The target was a YgiT-type zinc finger protein from Chloroflexota.

Target sequence, possibly a single domain: MICIVCREAYTTQSLTSIQFERDEFRAMVKKIPAQVCPACGESYLEEGIAEELLKRVQDIMAEGEMDVVLEYR

Starting nanobody, numbered sequentially along the chain: QVQLVESGGGLVQAGGSLRLSCAASESIFSFLAMGWFRQAPGPEREFVATIRTYNGKTYYRNSVKGRFTISRDNAKNTVYLQMNNMKPEDTAVYYCAAGLSLNLHEESRAKYWGQGTQVTVSS

Structure prediction before any mutation:
């Protein structure tokens, strides 16, 4: 797809990392499948991936972990 | 069902301030981003401000930078838009939006919408 943020490039299938931050909680999730714009670096997640990612992060936070690094898979 | 409820709209004089609230029926961490759009008579909804709910990073339409501030209250599942130094061109219906996109800069990226709240700036 053409990047909707910069409109200068087509996105490519790749892997991205997202860091979640809430108060003292931090979680870095690596190797998330995403469409990535090679020009501006914006990432686009499929809706099912975004839903699963958010659920996993909320579960980690509910368990009381405060600083976590994990891979999506 | 996800519901977004805006409040805080009304009439304000030019140069004045107003704070909008958007209460979500779920944790704001059920979304990747939340934000505000506005619609004046005639044109489509335009982007105003967005916050990435996962890390708190904010983005603004250029015409509101320095005047508007988006913020969040995680405990209340609420996002705010503080509007300072308001101008007549800010008059619009303001809509809260939320989505599963990392970027909520276009209305096509929003999954959930509030019903809107009228903001009117008199000169």
């Amino acid at each position: 797809m053409i990047c909707i943020v910069c409109r200068e490039a087509y996105t490519t299938q790749s892997l991205t990392s997202i860091q979640f931050e809430r108060d003292e909680f931090r979680a870095m999730v690596k190797k998330i499948p995403a469409q990535v714009c090679p020009a501006c670096g914006e990432s686009y997640l499929e809706e099912g991936i975004a839903e699963e990612l958010l659920k996993r992060v909320q579960d980690i936070m509910a368990e009381g972990e405060m600083d976590v690094v994990l891979e999506y898979r | 069902q996800v519901q977004l409820v805006e409040s805080g709209g009304g009439l304000v004089q030019a140069g004045g301030s107003l704070r909008l609230s958007c209460a979500a029926s779920e944790s704001i961490f059920s979304f990747l981003a939340m934000g505000w759009f506005r619609q004046a008579p005639g044109p489509e909804r335009e982007f105003v401000a967005t916050i990435r709910t996962y890390n708190g990073k904010t983005y603004y339409r250029n015409s509101v930078k320095g005047r508007f501030t988006i913020s969040r209250d995680n405990a209340k599942n609420t996002v705010y838009l503080q509007m300072n130094n308001m101008k007549p061109e800010d008059t619009a219906v303001y809509y809260c939006a939320a989505g599963l996109s990392l970027n909520l800069h276009e209305e096509s990226r929003a999954k959930y919408w509030g019903q809107g709240t009228q903001v009117t700036v008199s000169s």

All structures and outcomes here were computed, so they reflect predicted interface quality and not measured affinity.

The first variant put asparagine in place of Ser30 in the binder's CDR1 and tyrosine in place of Leu102 in CDR3. Ser30 had grazed target Leu54 and Gln58, while Leu102 had rested on target Ile18 and Ser43. The variant ranked better and became the running best. Asn30 hydrogen-bonded to target Gln58, Tyr102 lay against target Ile18 and Leu45, and binder Tyr54 exchanged target Ile18 for Leu54 and Met61. A longer polar side chain and broader hydrophobic contact may both have helped, despite a lost salt bridge between binder Lys111 and target Glu47.

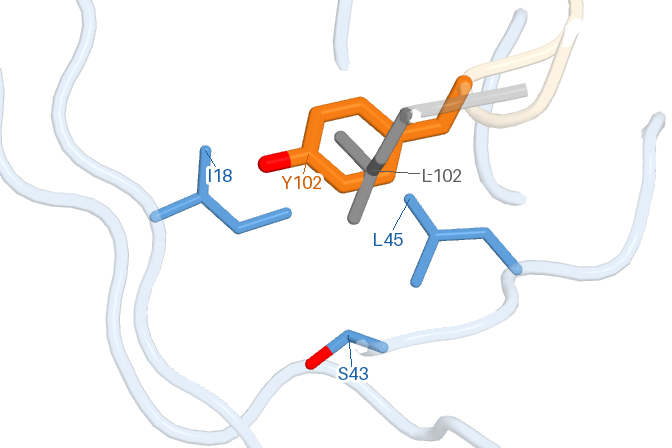
Tyrosine in place of Leu102 near target Ile18, Ser43 and Leu45, with the old side chain gray, the new one orange and target residues blue. Here and below, any dashes link polar atoms that lie close in one sampled model; the text goes by what most predictions agree on, which may be fewer bonds.

Next came phenylalanine in place of Leu32, which contacted target Ala50 and Leu54, and tyrosine in place of Leu100, which contacted target Glu51. The result was far inferior by the score. Phe32 added target Phe20 and Leu53, and Tyr100 added target Leu54, but binder Tyr54 lost target Met61 and binder Asn103 lost a hydrogen bond. Two rings against the target helix may have displaced neighboring contacts.

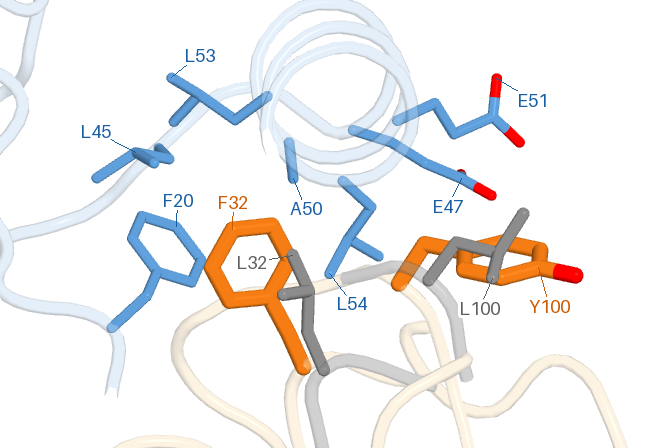
Phenylalanine in place of Leu32 and tyrosine in place of Leu100, with target Phe20, Ala50, Glu51, Leu53 and Leu54.

Tryptophan in place of Phe29 was paired with leucine in place of Arg52. Phe29 had lain against target Arg22, its backbone hydrogen-bonding to target Gln58, and Arg52 had formed a salt bridge with target Glu42. This design was expected to be a much weaker binder. Trp29 kept only the Arg22 contact, Leu52 found no stable partner, and binder Asn103 lost two hydrogen bonds. Removing the charge opposite Glu42 was a plausible cause, though not an isolated one.

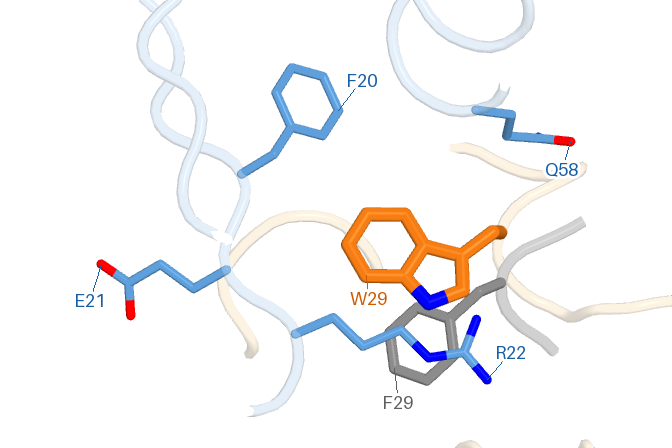
Tryptophan in place of Phe29, with target Phe20, Glu21, Arg22 and Gln58.

Another variant had asparagine in place of Phe31, which only brushed target Leu54, and alanine in place of Leu32, which met target Ala50 and Leu54. It ranked far worse, and the binder could not be placed reliably. Shrinking both hydrophobic side chains may have deprived the helix of cover or unsettled CDR1.

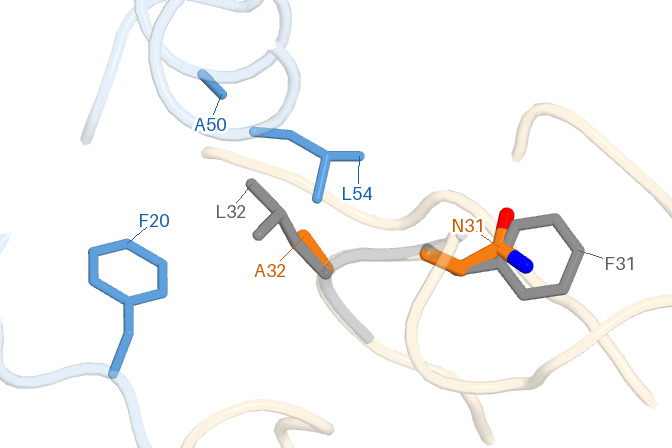
Alanine in place of Leu32 and asparagine in place of Phe31, overlaid on the earlier pose beside target Phe20, Ala50 and Leu54.

Glutamine in place of Phe29, the partner of target Arg22 and Gln58, was combined with histidine in place of Asn103. That asparagine had touched target Tyr44 and hydrogen-bonded to Glu42 and the backbone of Ser43 and Leu45. By the score, the variant was far inferior. Its pose was too uncertain for contacts to explain why, although histidine may have been too bulky beside the target strand.

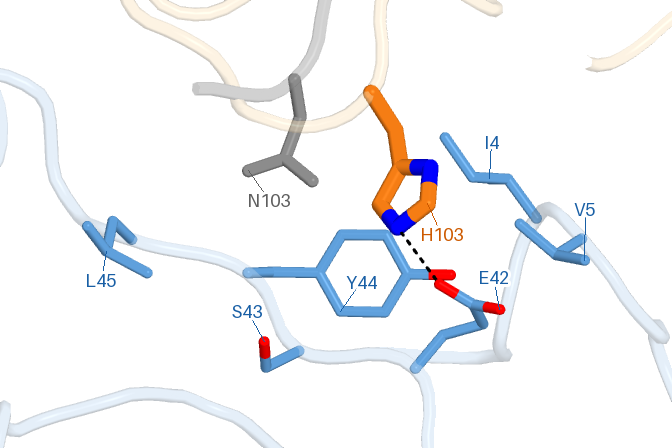
Histidine in place of Asn103, with target Glu42, Ser43, Tyr44 and Leu45.

The following swaps were asparagine in place of Tyr102, which covered target Ile18 and Leu45, and glutamate in place of Asn103, which bonded along target Glu42, Ser43 and Leu45. A much weaker binder was expected. Asn102 bonded to the target's Ser43 backbone but gave up the hydrophobic contacts, and Glu103 retained only target Tyr44. A negative charge near target Glu42 probably added to the cost.

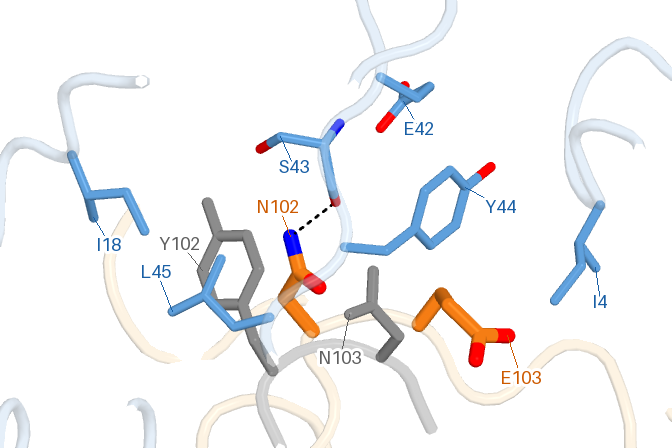
Glutamate in place of Asn103 and asparagine in place of Tyr102, with target Ile18, Glu42, Ser43, Tyr44 and Leu45.

Glutamine in place of Asn55, a CDR2 residue that skimmed target Gln19, came with proline in place of Asn103, which had three hydrogen-bond partners on the target. The pair was superior by the score and was carried forward in the new running best. Gln55 reached the backbone of target Gln19. Pro103 gave up the asparagine's bonds and nestled against target Ile4, Val5 and Tyr44, while binder Ser101 and Tyr102 gained hydrogen bonds to the backbone of target Leu45. Proline may have held CDR3 in a suitable shape, but the longer reach of Gln55 could also have contributed.

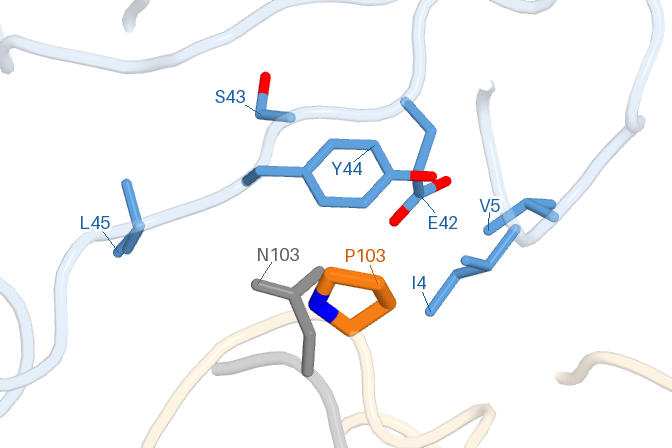
Proline in place of Asn103, with target Ile4, Val5, Glu42, Tyr44 and Leu45.

One variant then carried leucine in place of Phe29, which met target Arg22 and Gln58, and tryptophan in place of Tyr54. The tyrosine had sat against target Phe20, Leu54, Val57 and Met61, pairing its backbone with that of Glu21. The design ranked worse. Trp54 added packing against target Glu21 and Phe25 but lost the backbone pairing, and Leu29 lost the bond to Gln58. The extra surface apparently did not make up for those bonds.

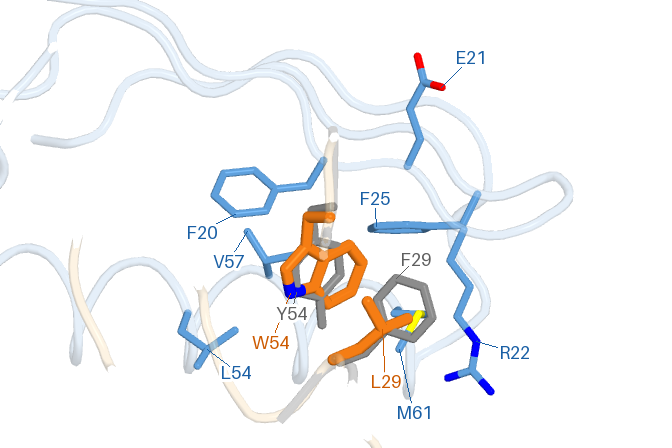
Tryptophan in place of Tyr54 and leucine in place of Phe29, with target Phe20, Glu21, Arg22, Phe25, Leu54, Val57 and Met61.

Arginine was introduced in place of both Ser27 and Lys111, which lay at the fringes of target Arg22 and Glu47, respectively. The variant was expected to be a far weaker binder. Neither arginine made firm contact, and the pose shifted. Binder Phe29 moved onto target Phe20, Phe25 and Val57, while binder Tyr54 lost target Glu21, Leu54 and Met61. That rearrangement probably mattered, but the contacts did not reveal its cause.

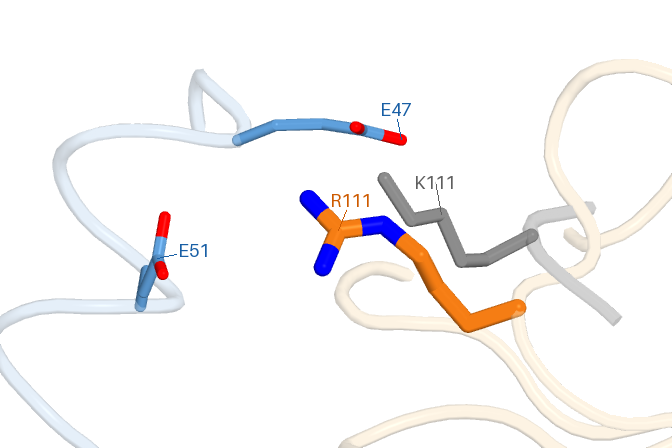
Arginine in place of Lys111, with target Glu47 and Glu51.

Isoleucine in place of Leu32, which touched target Leu54, accompanied phenylalanine in place of Tyr54, which occupied the hydrophobic patch around target Phe20. This combination ranked far worse. Phe54 kept the tyrosine's contacts and added target Arg22, Ile32 added target Ala50, and binder Lys111 gained a salt bridge with target Glu51. Binder Ser101 lost its bond to target Leu45, but the contacts hardly explained so large a drop.

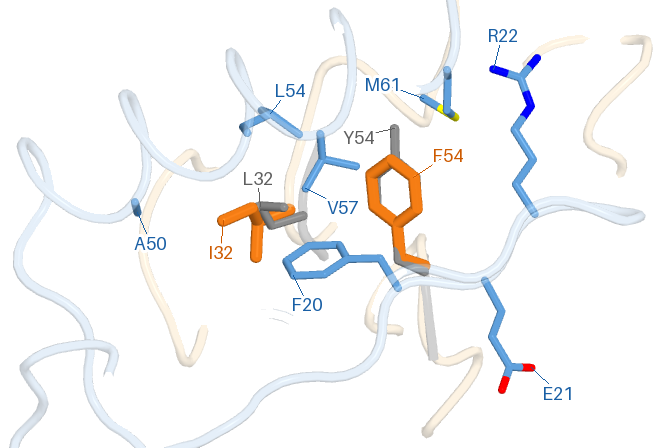
Phenylalanine in place of Tyr54 and isoleucine in place of Leu32, with target Phe20, Arg22, Ala50 and Leu54.

The same positions received phenylalanine in place of Leu32 and lysine in place of Tyr54, both former partners of target Leu54. The design was far inferior by the score and had no dependable pose. A charge facing hydrophobic residues was a likely liability, although Phe32 had also appeared in an earlier poor variant.

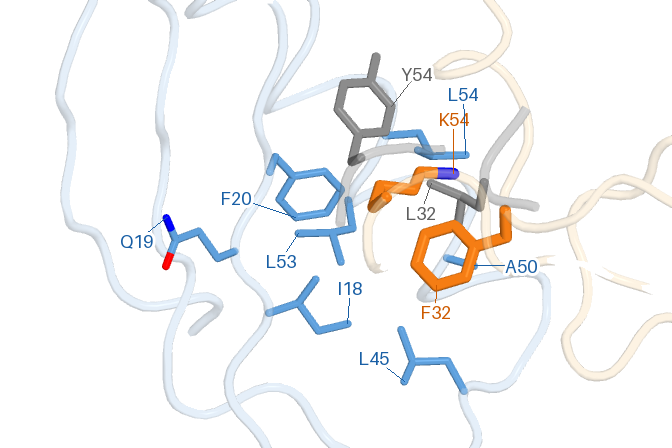
Lysine in place of Tyr54 and phenylalanine in place of Leu32, with target Ile18, Phe20, Ala50 and Leu54.

Glycine in place of Ser27, which grazed target Arg22, was tested with glutamine in place of Tyr54, whose ring spanned target Phe20 to Met61. The expectation was a much weaker binder. Gly27 held no contact, Gln54 kept only target Phe20, and binder Phe29 moved onto the patch. Binder Tyr102 also lost target Ile18 and its backbone pairing with Leu45. A flexible polar side chain probably could not anchor CDR2 as the ring had.

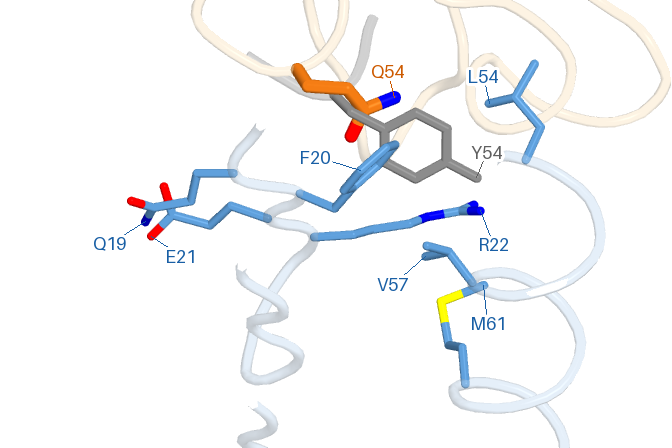
Glutamine in place of Tyr54, with target Phe20, Glu21, Leu54, Val57 and Met61.

A further variant had serine in place of Thr53, marginally in contact with target Glu21, and methionine in place of Tyr54, which lay on the hydrophobic patch. It ranked far worse, with no trustworthy pose. Hydrophobicity without a flat ring may have been insufficient at position 54, though the serine could have loosened the loop.

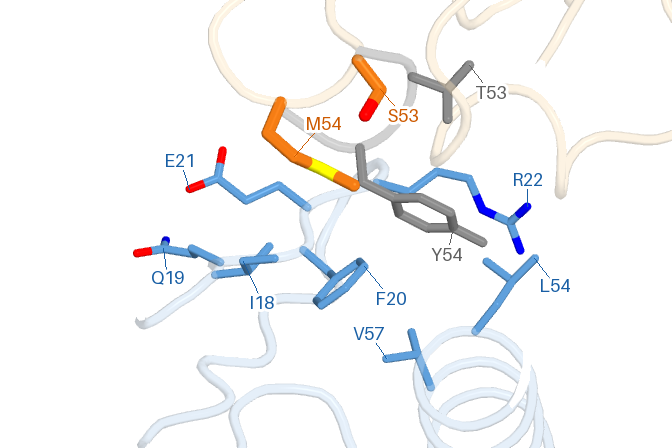
Methionine in place of Tyr54 and serine in place of Thr53, with target Phe20, Glu21, Leu54 and Val57.

Lysine in place of Tyr54, the ring against target Phe20, was also paired with arginine in place of Tyr59, which touched target Val5 and hydrogen-bonded to Glu42. The score marked this design as far inferior, and its placement was uncertain. Both Lys54 variants thus lacked a reliable pose, consistent with the patch disfavoring charge.

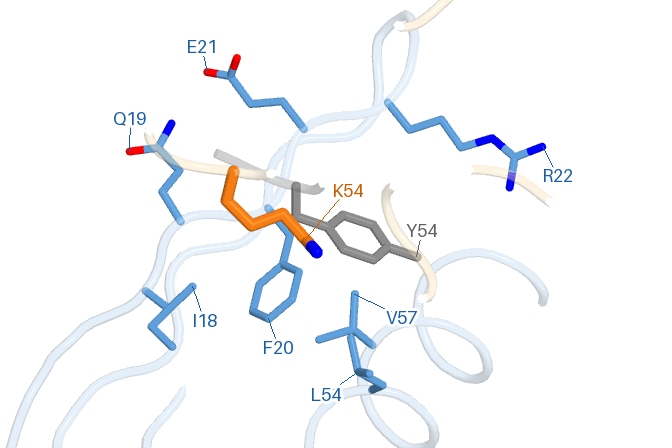
Lysine in place of Tyr54, with target Phe20, Glu21, Leu54 and Val57.

Arginine in place of Ser27, at the edge of target Arg22, was next joined by alanine in place of Tyr59, the partner of target Val5 and Glu42. The variant ranked about level with the running best, which was retained. Arg27 sat near the like charge of target Arg22, and Ala59 made no lasting contact. Tyr59 therefore seemed dispensable, and Arg27 alone seemed unlikely to explain the earlier shift in pose.

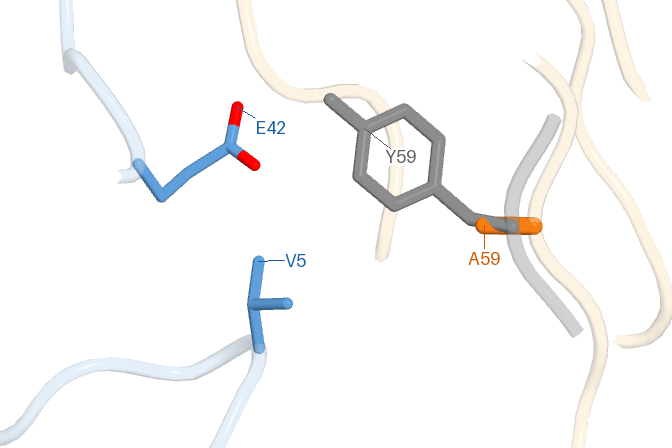
Alanine in place of Tyr59, with target Val5 and Glu42.

Leucine in place of Phe29, which met target Arg22 and Gln58, was then combined with phenylalanine in place of Tyr54 on the hydrophobic patch. This was expected to be a weaker binder. Phe54 preserved the tyrosine's contacts, whereas Leu29 again kept Arg22 but lost the bond to Gln58. That loss was a plausible cause, though the missing tyrosine hydroxyl could not be excluded.

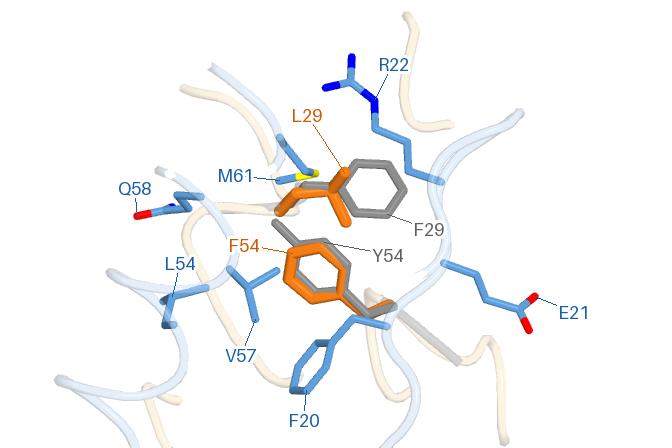
Phenylalanine in place of Tyr54 and leucine in place of Phe29, with target Phe20, Glu21, Arg22, Gln58 and Met61.

Threonine in place of Asn30 and serine in place of Gln55 altered the residues that hydrogen-bonded to target Gln58 and the Gln19 backbone, respectively. The variant ranked far worse. Both bonds disappeared, and a new one from binder Ser27 to target Arg22 evidently did not compensate. The shorter side chains probably could not reach their partners.

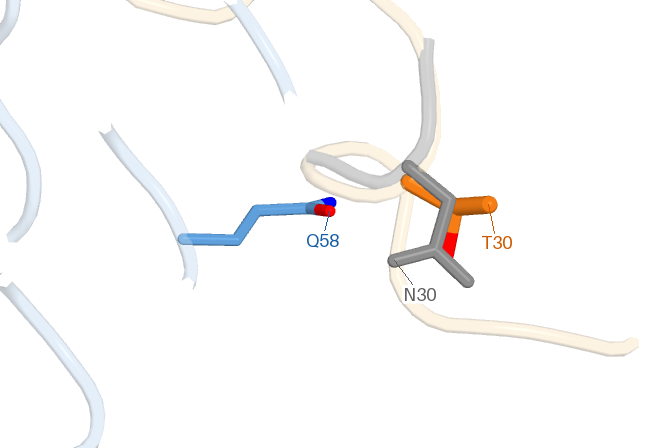
Threonine in place of Asn30, with target Gln58.

The best design overall carried Asn30, Gln55, Tyr102 and Pro103. It ranked far better than the starting nanobody, and its interface was predicted with confidence.

Final sequence: QVQLVESGGGLVQAGGSLRLSCAASESIFNFLAMGWFRQAPGPEREFVATIRTYQGKTYYRNSVKGRFTISRDNAKNTVYLQMNNMKPEDTAVYYCAAGLSYPLHEESRAKYWGQGTQVTVSS

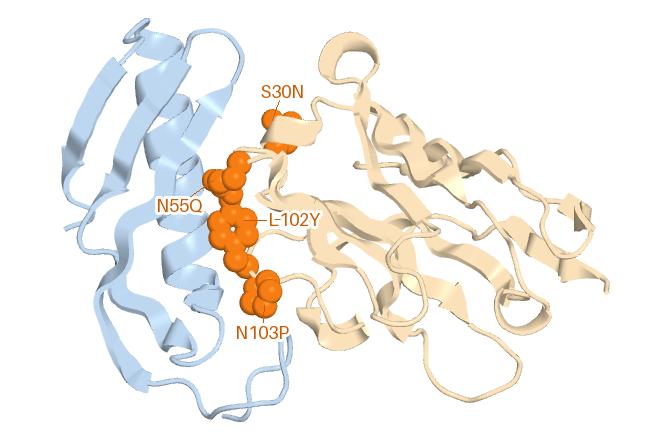
The final complex, with the target pale blue, the binder pale orange and side chains that differ from the start as orange spheres.

Because swaps came in pairs, individual preferences remained inferences. The predictions favored tyrosine at binder position 54, covering target Phe20, Leu54, Val57 and Met61 and pairing its backbone with Glu21. Around it they favored Phe29 against target Arg22, Leu32 against target Leu54, and Arg52 opposite target Glu42. Binder Asn30 and Gln55 supplied polar side chains long enough to reach target Gln58 and the Gln19 backbone. In CDR3, the preferred arrangement had Tyr102 on target Ile18 and Leu45, and Pro103 on target Ile4, Val5 and Tyr44. Binder positions 27 and 59 appeared more tolerant. The predictions argued against charged or nonaromatic residues at 54, reshaping 29 or 32, shortening 30 and 55 together, and histidine or glutamate at 103.